Engineer: The target is a DNA-binding MarR family transcriptional regulator from Microbacterium sp. AK009.

Target sequence: MTADSVSRAHTAGAVSGASQAQVEEALLNATPQAMTGALALVGIGTLVRKLLDERLGESGMSVRHLSVLGHVRGRPGMSMAELAQRIGITNQSMHTTVHQLLERGLIEPAGPLSRGRSSALRITPDGTHQLMQALNVVAEVDQIVNLDKHTTSAILDAAVRIAKR

Starting minibinder: SDDEKRAALEALIEKMKKKLVDDHEEIMKRWNKVKANPGAEGAKEELEKVLEDMIDNLILFFDYLDAAKML

Predicted starting complex, target first:
Amino acid sequence: MTADSVSRAHTAGAVSGASQAQVEEALLNATPQAMTGALALVGIGTLVRKLLDERLGESGMSVRHLSVLGHVRGRPGMSMAELAQRIGITNQSMHTTVHQLLERGLIEPAGPLSRGRSSALRITPDGTHQLMQALNVVAEVDQIVNLDKHTTSAILDAAVRIAKR
Amino acid sequence: SDDEKRAALEALIEKMKKKLVDDHEEIMKRWNKVKANPGAEGAKEELEKVLEDMIDNLILFFDYLDAAKML
Repeated sequence: MTADSVSRAHTAGAVSGASQAQVEEALLNATPQAMTGALALVGIGTLVRKLLDERLGESGMSVRHLSVLGHVRGRPGMSMAELAQRIGITNQSMHTTVHQLLERGLIEPAGPLSRGRSSALRITPDGTHQLMQALNVVAEVDQIVNLDKHTTSAILDAAVRIAKR
Repeated sequence: SDDEKRAALEALIEKMKKKLVDDHEEIMKRWNKVKANPGAEGAKEELEKVLEDMIDNLILFFDYLDAAKML
């Protein structure tokens, strides 16, 4: 191994001041040479989520906030436990996120409760405004990711195949 | 029967998949329109309507996938 070969490999892996840990993460998550289709999807999903969280973070939002807020809007009156199940997050994570959204006035308890301490939730006008702002960020990121119709359809086909297994 | 329910649900999933692909294209087109002229009359409202439709359709798509998994 020549010094030039080592230097080039190190430089390629350490783009823009990336640490050794960041280089290792990139090699484990993203390189097409080291990956099957499943690993590629995990790696790209991680990159897109990080970009979304970065852009949403400018307004104090995250992908988690967006997901919860969107589901509360789409399913008014649904309990926190049921929302957590549909979103695919833990009850603890849901309670944390709901508390943050309540504190910010983006959601509120919906009318009389049907049972127990699991309160139904609804989106507020401020929450609807914030959701639309977050969805505009998603559209901006879509321009960056720039998937064509064929690729988008193929990704959705994979989701269907996974669900049918 | 469960077979009939599964067949109907699969048809709905396929239609919703196609709708989501169309939503994606429409969002990209309308986002570019708003970016090119942010003050255009009605352009922002049109984008927001498609974004609302998209999130509703996305939630339904995954609900249908979950339902199909159970049957």

Analyst: All structures and binding effects here are computed from a model's assessment of the interface, not measured.

Engineer: What does the first step, p.Glu10Gln/p.Glu48Leu/p.Glu52Ile, do?

Analyst: It is predicted to impair binding, so the start remains the incumbent. Binder Glu10, on helix 1, forms a salt bridge with target Lys164 that neutral glutamine cannot make. On helix 2, binder Glu48 and Glu52 rest against target Met132. The variant has no reliable pose, so its contacts are unknown.

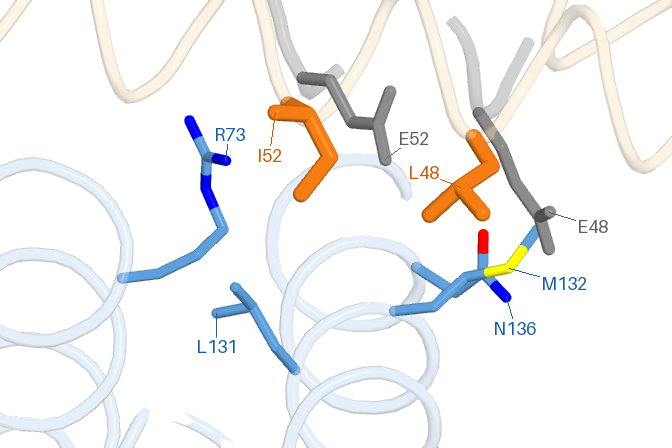
Substitutions p.Glu52Ile/p.Glu48Leu near target Arg73, Met132 and Asn136, with old side chains gray, new ones orange and target residues blue. Throughout, dashed lines are the polar contacts of just the one model drawn; the text counts only contacts that most of the models share.

Engineer: And p.Lys17Phe/p.Val21Trp/p.Trp31Asn, all on helix 1?

Analyst: Computed binding goes down sharply. In the incumbent, Lys17 pairs with target Asp157, Val21 meets target Lys149 and Ser153, and Trp31 covers target Ala139, Glu140 and Gln143. Lost charge, crowding or lost aromatic surface could each matter, but the variant cannot be placed confidently.

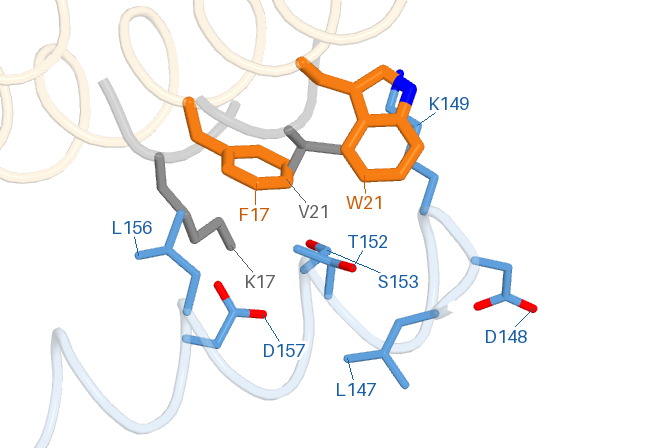
Substitutions p.Val21Trp/p.Lys17Phe near target Lys149, Ser153, Leu156 and Asp157.

Engineer: What about p.Asn32Arg/p.Ala68Val?

Analyst: Predicted affinity is higher, and this becomes the incumbent. Binder Arg32 keeps asparagine's hydrogen bond to target Gln143. On helix 2, Val68 reaches target Ala163 and Lys164, where alanine has no steady contact. That added packing may help, though neither substitution is isolated. Binder His24 loses its hydrogen bond to the target's Leu147 backbone.

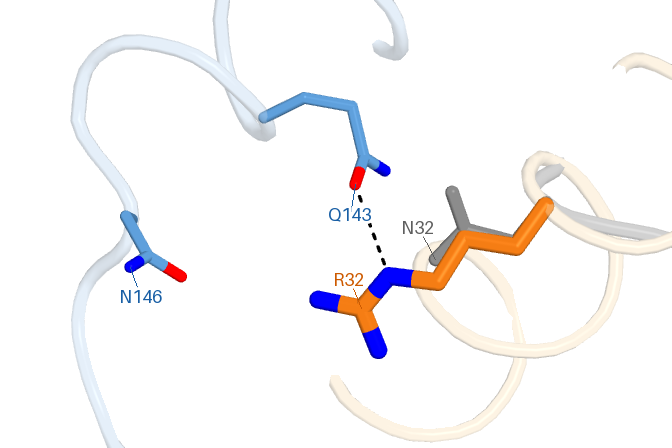
Substitution p.Asn32Arg near target Gln143 and Asn146.

Engineer: How does p.Glu48Val/p.Ile59Leu/p.Val68Asp fare?

Analyst: The predicted effect is strongly negative. In the incumbent, these helix 2 residues touch target Met132, His71 and the Ala163–Lys164 pair, respectively. Charged aspartate may suit valine's packing site poorly, but no trustworthy pose supports that inference.

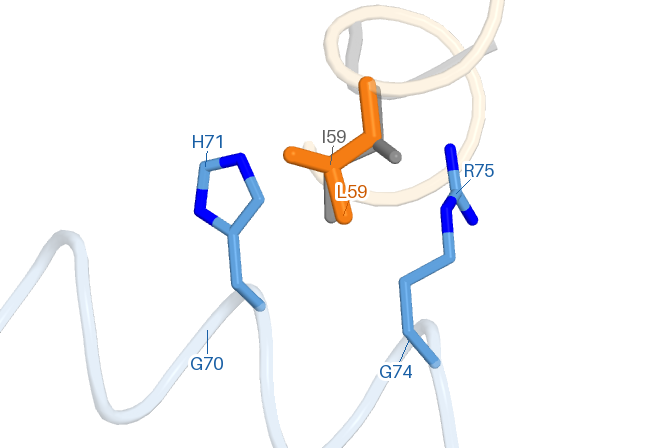
Substitution p.Ile59Leu near target Gly70, His71, Gly74 and Arg75.

Engineer: What comes of p.Lys17Leu/p.Leu51Met/p.Lys69Trp?

Analyst: It is predicted to diminish binding greatly. Binder Leu17 still touches target Leu156 but cannot form the salt bridge to Asp157. Binder Met51 keeps target Leu135 and loses Asn136, while binder Arg32 loses its hydrogen bond. Binder Trp69 spreads from target Ala163 onto Ile162 and Arg165, apparently without compensating.

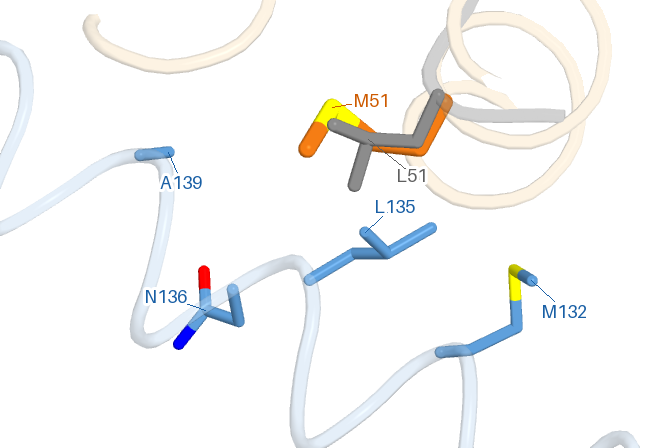
Substitution p.Leu51Met near target Met132, Leu135, Asn136 and Ala139.

Engineer: And the step p.Val21Tyr/p.Val68Leu?

Analyst: Predicted affinity is far lower. Binder Tyr21 adds a hydrogen bond to target Ser153, but binder Leu68 loses target Ala163. Binder Ile13, Ile27 and Leu51 also lose target Val160, Ala139 and Asn136, respectively, suggesting that the extra bulk disturbs how the helices sit.

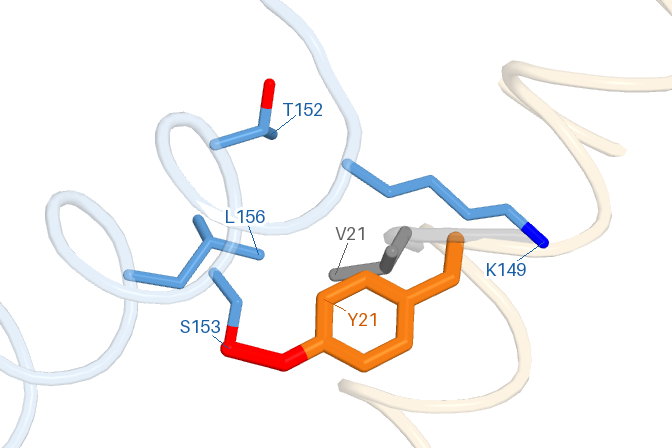
Substitution p.Val21Tyr near target Lys149, Thr152, Ser153 and Leu156.

Engineer: What does p.Glu25Lys/p.Arg32Ser/p.Glu48Thr give?

Analyst: Computed binding goes down steeply. Binder residue 25 leaves target Lys149, plausibly because two lysines repel. The binder's shorter Ser32 and Thr48 only graze target Gln143 and Met132, and the hydrogen bond to that glutamine disappears.

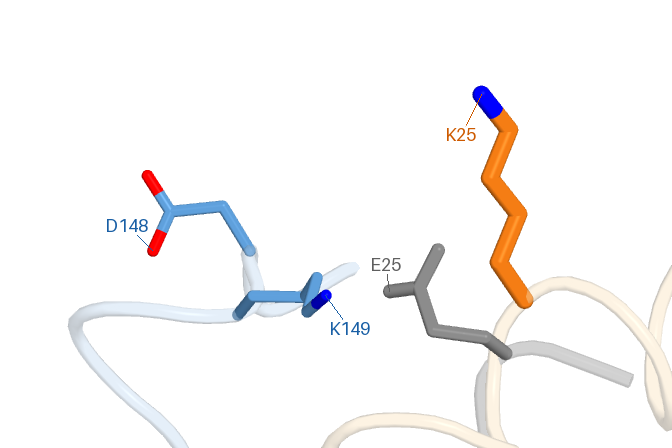
Substitution p.Glu25Lys near target Asp148 and Lys149.

Engineer: How about p.Met28Arg/p.Arg32Asn/p.Val68Ala?

Analyst: Predicted binding is about unchanged, and the incumbent stays. Binder residue 28 trades packing on target Asp142, Gln143 and Asn146 for hydrogen bonds to target Asn146 and the Leu147 backbone. These may offset the two reversions, which leave binder Asn32 and Ala68 without steady contacts.

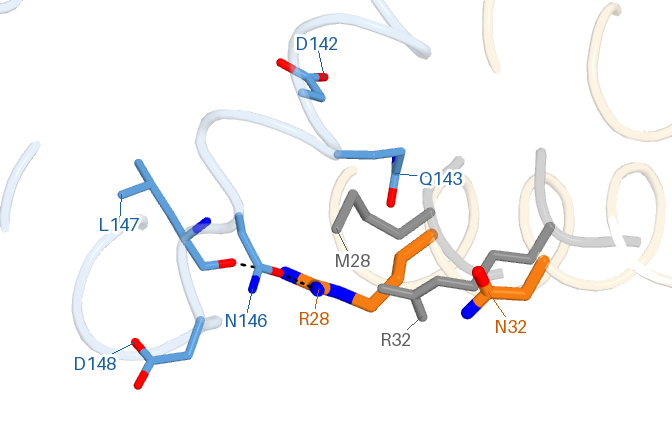
Substitutions p.Met28Arg/p.Arg32Asn near target Asp142, Gln143, Asn146 and Leu147.

Engineer: And p.Glu10Trp/p.Glu25Asp?

Analyst: The pair is predicted to impair binding severely. Binder Trp10 lies against target Val160, Ala163 and Lys164 but forfeits the salt bridge, and binder Ile13 loses its packing. The binder's shorter Asp25 no longer holds target Lys149. Aromatic bulk may be a poor exchange for the charge pair.

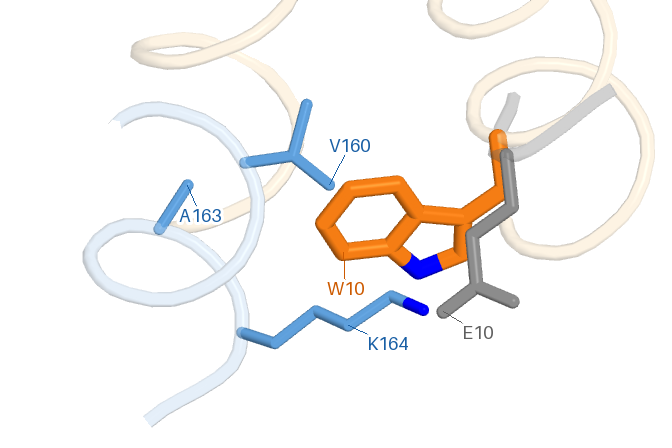
Substitution p.Glu10Trp near target Val160, Ala163 and Lys164.

Engineer: What happens with p.Glu10Arg/p.Lys17Arg/p.Arg32Ala?

Analyst: Predicted affinity is much lower. Binder Arg10 puts positive charge beside target Lys164, and binder Ala32 cannot hydrogen-bond to target Gln143 as arginine does. These seem likelier causes than binder Arg17, which keeps the bridge to target Asp157 and adds a hydrogen bond to Ser153.

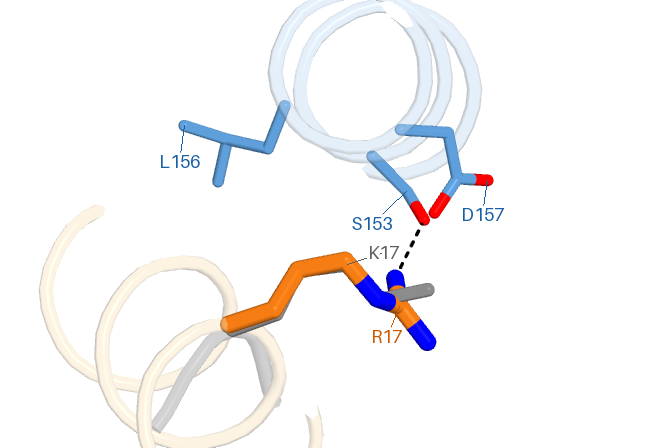
Substitution p.Lys17Arg near target Ser153, Leu156 and Asp157.

Engineer: What about p.Glu4Asp/p.Glu48Lys/p.Asp63Lys?

Analyst: This step is predicted to boost binding, and all three substitutions carry forward. Binder residue 63 gives up salt bridges to target Arg75 and Arg86, binder Lys48 only brushes target Met132, and binder residue 4 stays out of contact. However, the pose shifts. Binder Lys17 and His24 gain hydrogen bonds to target Ser153 and Asp142, and binder Met28 reaches target Ala139, while binder Glu10, Ile13 and Leu20 lose packing. The benefit may come from this reseating.

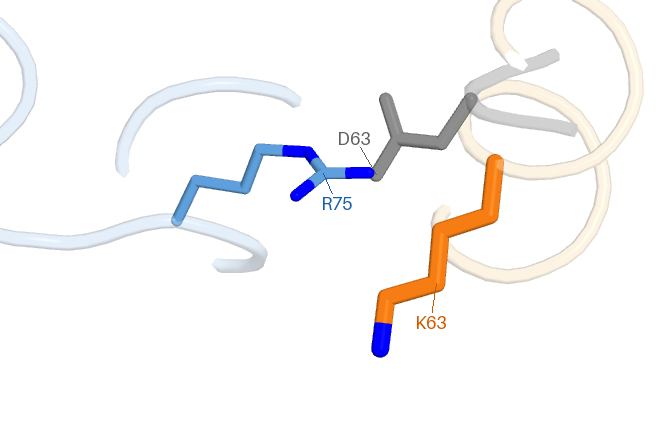
Substitution p.Asp63Lys near target Arg75, with the old binder laid onto the new pose.

Engineer: And p.Lys5Glu/p.Lys18Asn/p.Asp23Ser?

Analyst: Computed binding holds roughly level, so the incumbent stays. None of these helix 1 positions steadily touches the target before or after.

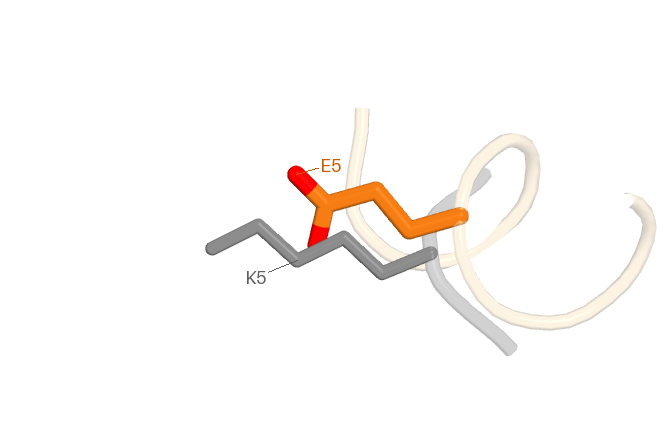
Substitution p.Lys5Glu, with no target residue close enough to draw.

Engineer: How does p.Asp66Tyr/p.Val68Ile do?

Analyst: Its predicted effect is heavily negative. In the incumbent, Asp66 on helix 2 pairs with target Arg75 and Arg86, and binder Val68 sits on target Val160. Tyrosine removes the charge those arginines engage, a plausible cause, though the variant's pose is uncertain.

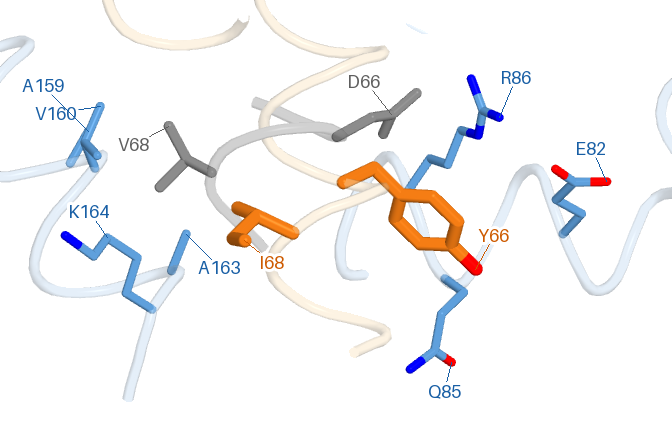
Substitutions p.Asp66Tyr/p.Val68Ile near target Gln85, Arg86, Val160 and Ala163.

Engineer: What does p.Arg32Ile/p.Leu51Val do?

Analyst: It is predicted to diminish binding markedly. Isoleucine cannot supply binder Arg32's hydrogen bond to target Gln143, and valine may be too short to match binder Leu51's packing on target Met132 and Asn136. With no dependable pose, both remain inferences.

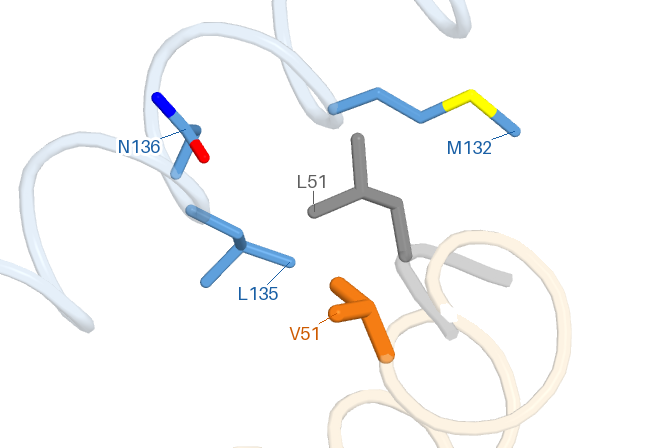
Substitution p.Leu51Val near target Met132, Leu135 and Asn136, with the variant laid onto the earlier design's pose.

Engineer: And p.Lys5Glu/p.Arg6Lys/p.Lys44Glu?

Analyst: Computed binding goes up, making this the incumbent. The binder becomes more negative, but none of these positions has a steady target contact before or after, so contacts do not explain the gain.

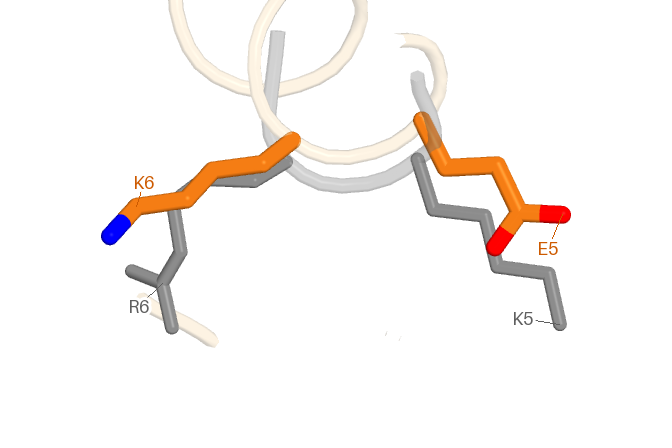
Substitutions p.Arg6Lys/p.Lys5Glu, with no target residue close enough to draw.

Engineer: What about p.Glu25Asp/p.Trp31Phe/p.Asp53Ala?

Analyst: The predicted effect is roughly neutral, and the incumbent stays. Binder Phe31 still covers target Ala139, Glu140 and Gln143, and touches Asn136 without tryptophan's hydrogen bond, so a smaller ring may suffice. Binder Asp25 touches target Lys149 without the salt bridge, binder Arg32 loses its hydrogen bond, and binder residue 53 remains off the interface.

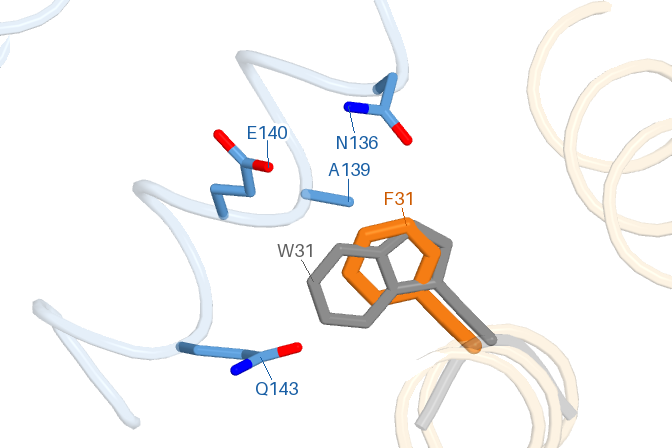
Substitution p.Trp31Phe near target Asn136, Ala139, Glu140 and Gln143.

Engineer: Which design is best overall?

Analyst: The one carrying p.Glu4Asp/p.Lys5Glu/p.Arg6Lys/p.Asn32Arg/p.Lys44Glu/p.Glu48Lys/p.Asp63Lys/p.Ala68Val. Its predicted affinity is far higher than the start's, and its interface is modelled confidently.

Final sequence: SDDDEKAALEALIEKMKKKLVDDHEEIMKRWRKVKANPGAEGAEEELKKVLEDMIDNLILFFKYLDAVKML

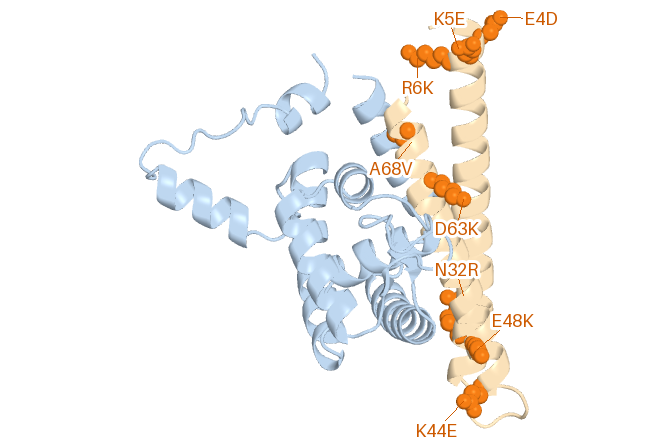
The final complex, with the target pale blue, the binder pale orange and side chains that differ from the start as orange spheres.

Engineer: What does this target want from a binder?

Analyst: The predictions favor matched charges along helix 1: binder Glu10 facing target Lys164, binder Lys17 facing target Asp157, and binder Asp22 and Glu25 beside target Lys149. They also favor a compact Val21 and an aromatic residue 31 on the binder, the latter over target Ala139, Glu140 and Gln143. Binder Arg32 reaches that glutamine too, though its hydrogen bond appears dispensable in some settings.

On helix 2, they favor hydrophobic packing. Binder Leu51, Met54, Ile55 and Leu58 cover the patch around target Met132 and Leu135, binder Phe61 and Tyr64 meet target Leu156, and binder Val68 meets target Val160. An acidic binder residue, here Asp66, engages target Arg75 and Arg86.

They disfavor removing the charge at binder positions 10, 17 or 66, enlarging Val21 or Val68, and replacing Leu51, although each warning rests on combined substitutions. A larger side chain can gain local contacts while predicted binding falls, so judge it by how both helices sit afterward.